# A minibinder against the autoproteolytic subunit of DNA polymerase V

The target was the autoproteolytic subunit of translesion error-prone DNA polymerase V from a Neisseriales bacterium.

Target sequence: MSKHQIFELTSKRIYLPLAESKITAGFPTPVTEYNEERLDINDIVATNPHATFYVRVSGSSMIDANIKDGDILVVDKSLEARHNDIVIAVVDGEFTVKTLYHKDGTIKLMPANPEFPEIVLQNEQELNIWGVVSYTIHKNR

Starting binder: MKLSLNDLEFEFLGPEQMLEFLRAARDVFKRLLEKAPSDDDDSPPNQEYASYLEAFLAAFDENIEALERELAQ

Predicted starting complex, target first:
């Protein structure tokens, strides 16, 4: 693993206006007001910024959870992972995204794609969770 | 700050967060290496797995050292 590009500053705050009126998909179109207060998207998705990081995903193992190739995940390391959470985990030395199954003494890391295998863990000590995915950011264009 | 691990690209808000992540990752990979099968399973995958983990550990140490130098300035 080469790593010369491991440093990129992302701490700049970018404040953009937030519309105060809700925009509906139907008719009639509501009156739109812009909140003069500016919004940094990190204030929405990173309520605990010291424990929040972003992960860009490659591949399709989570397509049925609406996570597509190229999506950015918002991950909160401060959350306790629960059954059915989408998590960042380390399995067999690989960082991966899976759905946690933790129920009735059974621990599995499950893809959200039937073409990919489940990973069954023998005990909780094998479970290396790095955070809970709280948001998926999908670029439509 | 960006870090590519496998098929995931992690992006941190600052060097302190990245350093904390790397130190935690190093600890996990050290534990994995300690528990890695080392014999009785003569398959090449066991030797390849240990070498894989060691390569990650070396990369973690290098990046940790670089971040520690940057933060000390």
């Amino acid at each position: 693993m080469s790593k010369h590009q491991i440093f990129e500053l992302t701490s700049k705050r970018i404040y953009l206006p937030l519309a105060e009126s809700k925009i509906t998909a139907g008719f009639p179109t509501p009156v739109t007001e812009y909140n003069e207060e500016r919004l940094d998207i990190n204030d929405i998705v990173a309520t605990n910024p010291h424990a929040t990081f972003y992960v860009r995903v490659s591949g399709s193992s989570m397509i049925d959870a609406n996570i597509k190739d190229g999506d950015i995940l918002v991950v909160d390391k401060s959350l306790e992972a629960r059954h059915n959470d989408i998590v960042i985990a380390v399995v067999d030395g690989e960082f991966t995204v899976k759905t946690l199954y933790h129920k009735d003494g059974t621990i599995k890391l499950m893809p959200a794609n039937p073409e990919f295998p489940e990973i069954v863990l023998q005990n909780e000590q094998e479970l290396n969770i790095w955070g809970v995915v709280s948001y998926t950011i999908h670029k439509n264009r | 700050m960006k870090l590519s691990l496998n098929d995931l690209e992690f992006e941190f808000l600052g060097p302190e967060q990245m350093l904390e992540f790397l130190r935690a990752a190093r600890d996990v990979f050290k534990r994995l290496l300690e528990k890695a099968p080392s014999d009785d399973d003569d398959s090449p995958p066991n030797q390849e797995y240990a070498s894989y983990l060691e390569a990650f550990l070396a990369a973690f140490d290098e990046n940790i050292e670089a971040l520690e130098r940057e933060l000390a300035q």

Every structure and binding effect described here was computed rather than measured.

## Helix contacts and the paired strand

The first design made the replacement F21L in the binder's first helix, where the phenylalanine lay against target F95 and W130. The model expected binding to fall relative to the parent, the best design so far. It could not place the variant reliably, but leucine probably filled less of this aromatic patch.

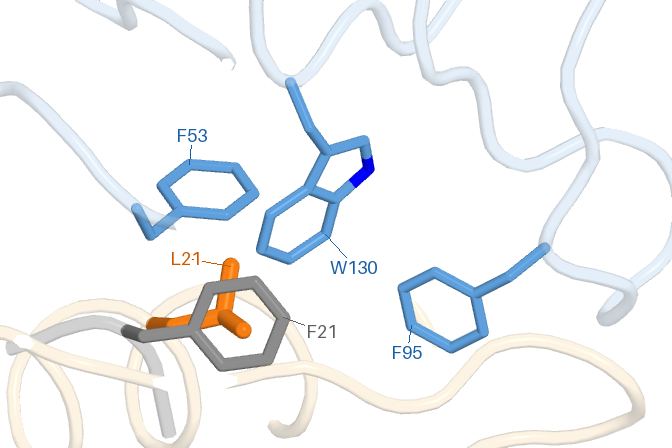
F21L near target F53, F95 and W130, with the old side chain gray, the new one orange and target residues blue. Dashes in these pictures mark polar contacts in a single prediction; the discussion ignores those that don't recur across predictions.

F29L changed a ring that rested on target G93 and F95. Next to the parent, this variant was predicted to bind worse. Its position was uncertain, though a flat ring may cover the exposed glycine backbone better than a branched chain.

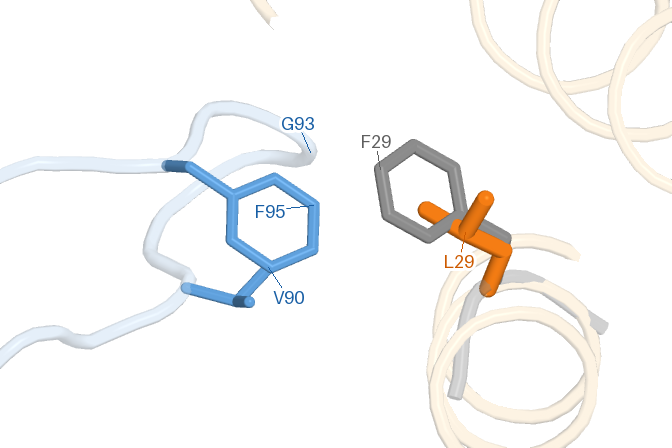
F29L near target V90, G93 and F95.

D7E+F29G removed that ring and lengthened an aspartate whose backbone hydrogen-bonded to target S58. Predicted binding trailed the parent's by a wide margin, with no dependable binding mode. Glycine offers no side chain and tends to destabilize helices, but D7E may also have contributed.

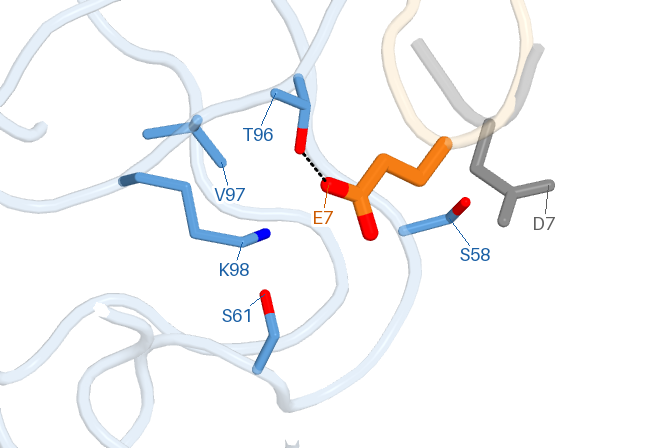
D7E near target S58, S61, T96, V97 and K98.

F12R+R31K altered a strand residue touching target F53 and a helix residue hydrogen-bonded to target N128. After these replacements, the binder showed a large loss in computed affinity and could not be placed with confidence. A charge beside F53 or lysine's shorter reach could have been responsible.

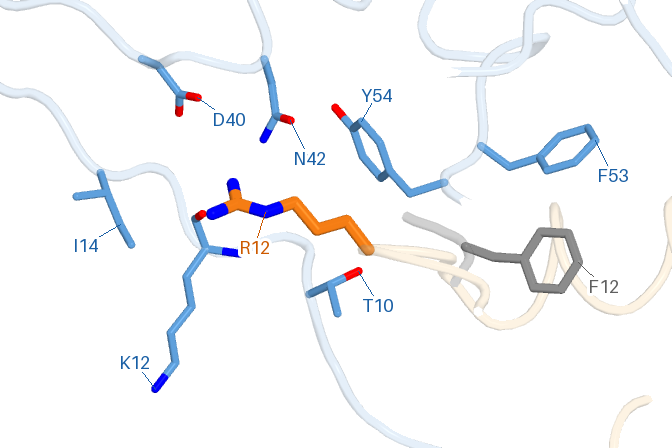
F12R, laid onto the parent's pose, near target T10, K12, I14, D40, N42, F53 and Y54.

In F10M+N63E, the old phenylalanine sat among target F53, V55, I88 and F95, and the asparagine met target I6. For this pair, the model expected weaker binding and settled on no clear arrangement. Flexible methionine might fill the pocket poorly, or glutamate might suit I6 badly.

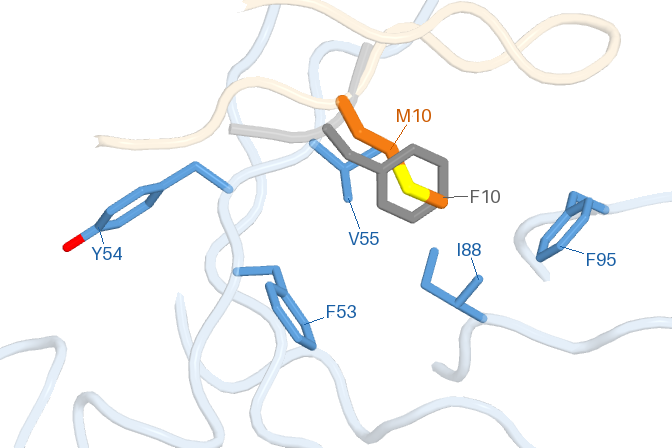
F10M near target F53, Y54, V55, I88 and F95.

## The start of the first helix

Q17L exchanged a glutamine that hydrogen-bonded to the backbone of target H50 and T52. Next to the parent, the variant was predicted to bind far better. Leucine nestled against target H50, A51, T52 and F53, suggesting that nonpolar burial was worth more here than hydrogen bonds that compete with water. Binder L13 moved from target P49 to N42, while binder K2 lost its backbone bond to target I6 and binder L8 left target I88. This design became the parent.

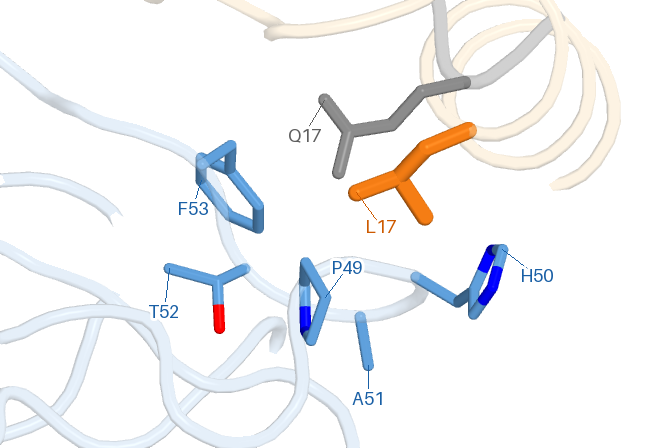
Q17L near target P49, H50, A51, T52 and F53.

## The amino-terminal segment and the helix faces

K2A+A24G trimmed side chains that touched target F7 and W130, respectively. Modelled binding fell short of the parent's. The new alanine only grazed target Q5 and F7, and the glycine scarcely reached W130. Either loss of packing, or a looser helix, could explain the drop.

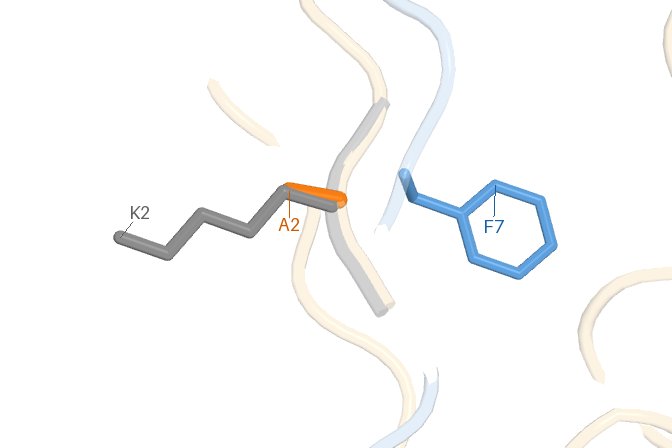
K2A near target F7.

N6D+D7N swapped neighboring loop residues. Binder N6 had contacted target E94 and hydrogen-bonded to the F95 backbone, while binder D7 bonded through its backbone to target S58. After the swap, computed affinity dropped sharply. The contacts largely persisted and did not explain this, although moving a negative charge next to E94 might have caused repulsion.

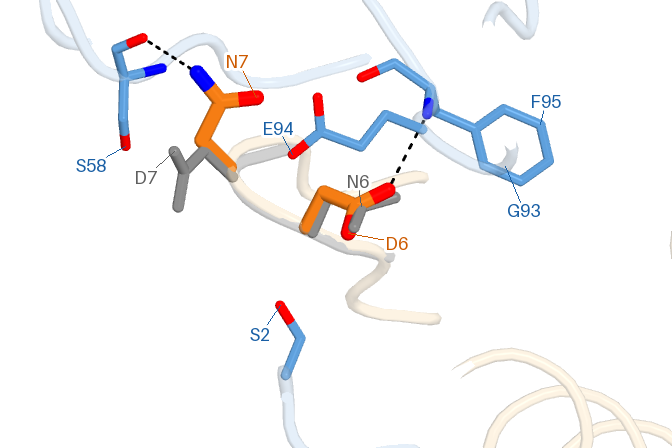
N6D+D7N near target S2, S58, G93, E94 and F95.

F56R changed a second-helix residue that leaned on target H4. The model expected binding to decline. Arginine found no lasting partner, and new contacts from binder F29 to target V90 and binder L67 to target F7 apparently did not compensate. Phenylalanine's size and shape may have mattered here.

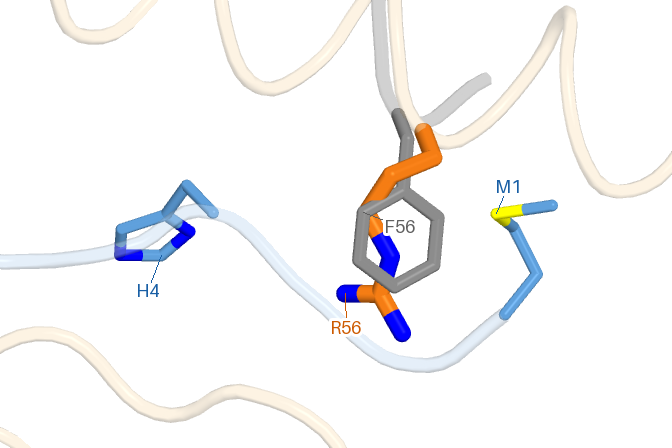
F56R near target M1 and H4.

L5T+A55I replaced a leucine lying on target F95 and an alanine with no consistent target contact. Against the parent, the variant was predicted to bind far worse, and its placement was unreliable. Threonine may have covered F95 poorly, or isoleucine may have crowded the binder's own fold.

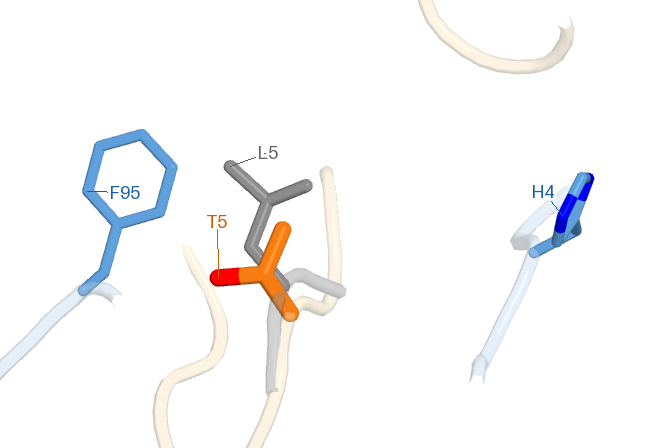
L5T near target H4 and F95.

M18Q altered a methionine that had touched target I6 at the start but had no stable target contact in this parent. Predicted binding lagged behind the parent's. Glutamine likewise stayed unengaged, yet the binder shifted and its L13 left target N42. The effect was probably indirect, perhaps through the binder's internal packing.

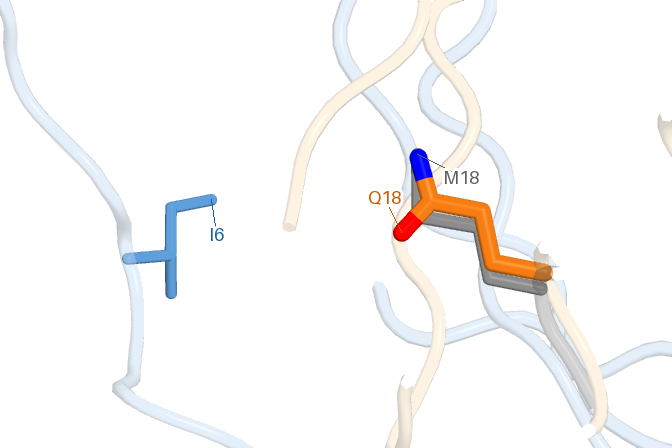
M18Q near target I6.

## Pockets and edges along the target's sheet

L8F enlarged a strand residue lodged among target V55, V57, F95, T96 and V97. After this replacement, the binder showed a steep loss in predicted affinity. The ring no longer reached V57, binder N6 lost its packing against target E94, and binder F10 left target I88. The pocket seemed too tight for phenylalanine.

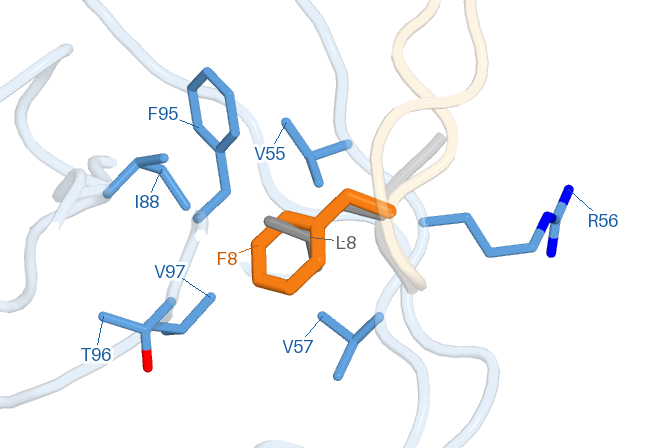
L8F near target V55, R56, V57, I88, F95, T96 and V97.

L17W enlarged the leucine seated against target H50, A51, T52 and F53. Here the model expected binding to fall. Tryptophan touched H50, A51, F53 and target K77 and hydrogen-bonded to the T52 backbone, while binder F29 reached target V90. These contacts did not explain the decline, though with glutamine also trailing leucine, the site seemed to prefer a medium-sized nonpolar group.

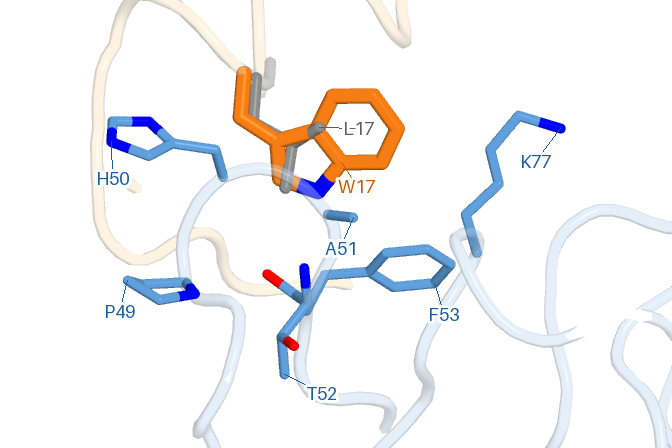
L17W near target P49, H50, A51, T52, F53 and K77.

F56W put a larger ring in place of the one on target H4. Next to the parent, it was predicted to bind much worse. Tryptophan merely brushed target K3 and G93, and binder L13 lost target N42. As arginine had also left H4, phenylalanine's particular fit seemed more important than aromatic character alone.

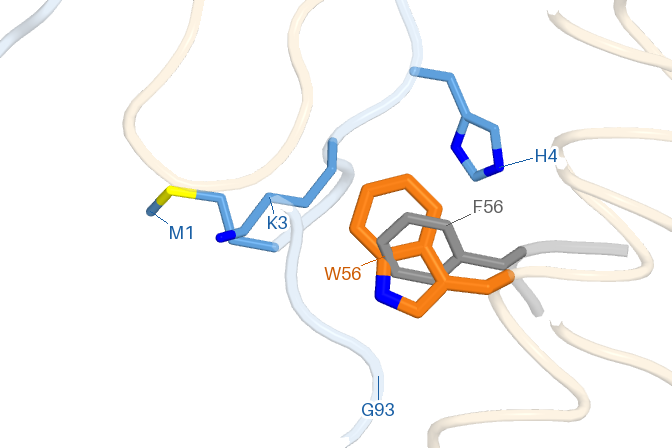
F56W near target M1, K3, H4 and G93.

V28T introduced a hydroxyl where valine met target W130. Computed binding resembled that of the parent. The binder shifted, but threonine kept the W130 contact, presumably because its shape is so like valine's. The parent was retained.

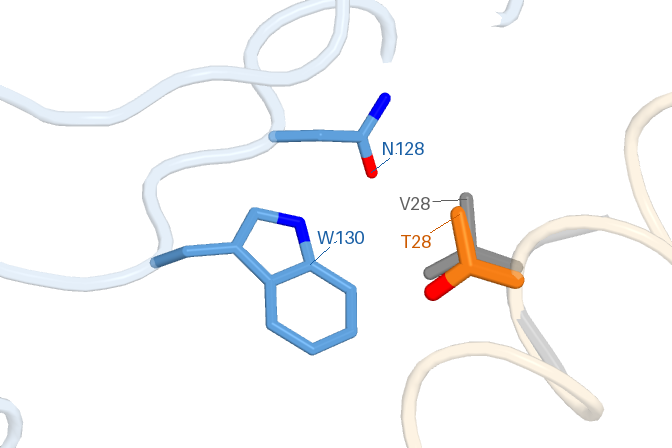
V28T near target N128 and W130.

S4H+E11I changed a serine that skimmed target K3 and H4 and a glutamate whose backbone paired with target Y54. After these replacements, the binder showed a gain in predicted affinity. The new histidine held no steady contact, and binder L17 lost target H50. Isoleucine kept the backbone pairing and added side-chain contact with Y54. That packing and its preference for strands made E11I the likelier contributor, although neither replacement was tested alone. Both were kept.

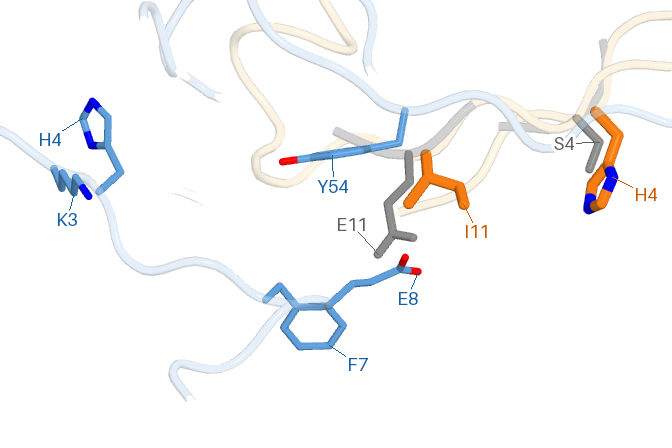
S4H+E11I near target K3, H4, F7, E8 and Y54.

## What the target wants from a binder

The best design overall carried S4H+E11I+Q17L. It had a confidently modelled interface and was predicted to bind far better than the starting binder.

Final binder: MKLHLNDLEFIFLGPELMLEFLRAARDVFKRLLEKAPSDDDDSPPNQEYASYLEAFLAAFDENIEALERELAQ

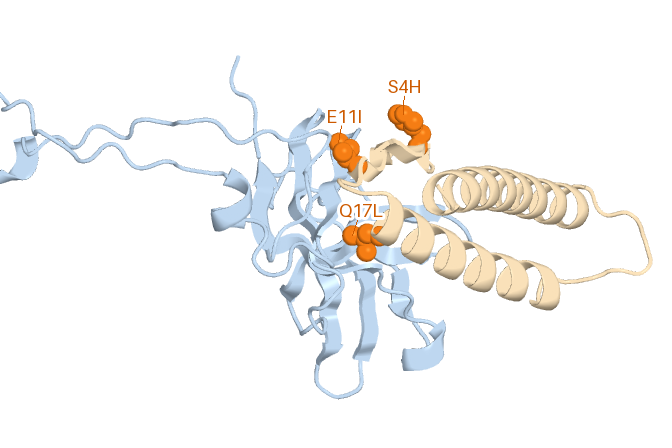
The whole final complex, with the target pale blue, the binder pale orange and side chains that differ from the start as orange spheres.

The predictions favored a binder that paired its backbone, through positions 7, 9 and 11, with target S58, R56 and Y54. Along that strand, they favored leucine at 8, phenylalanines at 10 and 12, and isoleucine at 11, though only position 8 was tested singly. Leucine at binder position 17, against target A51, T52 and F53, gave the clearest predicted gain.

Binder F21 and F29 covered target F95 and outperformed leucine in the model, while binder A24, A25 and V28 lined target W130, with threonine tolerated at 28. Binder E9 and E20 formed salt bridges with target R56 and K77, and binder Y52 hydrogen-bonded to the target G93 backbone, but none of the three was varied.

The predictions argued against bulkier rings at binder positions 8, 17 and 56, arginine at 56, glutamine at 18, and swapping N6 with D7. Overall, they favored nonpolar side chains closely matched in size to their sites, arranged around an intact strand pairing.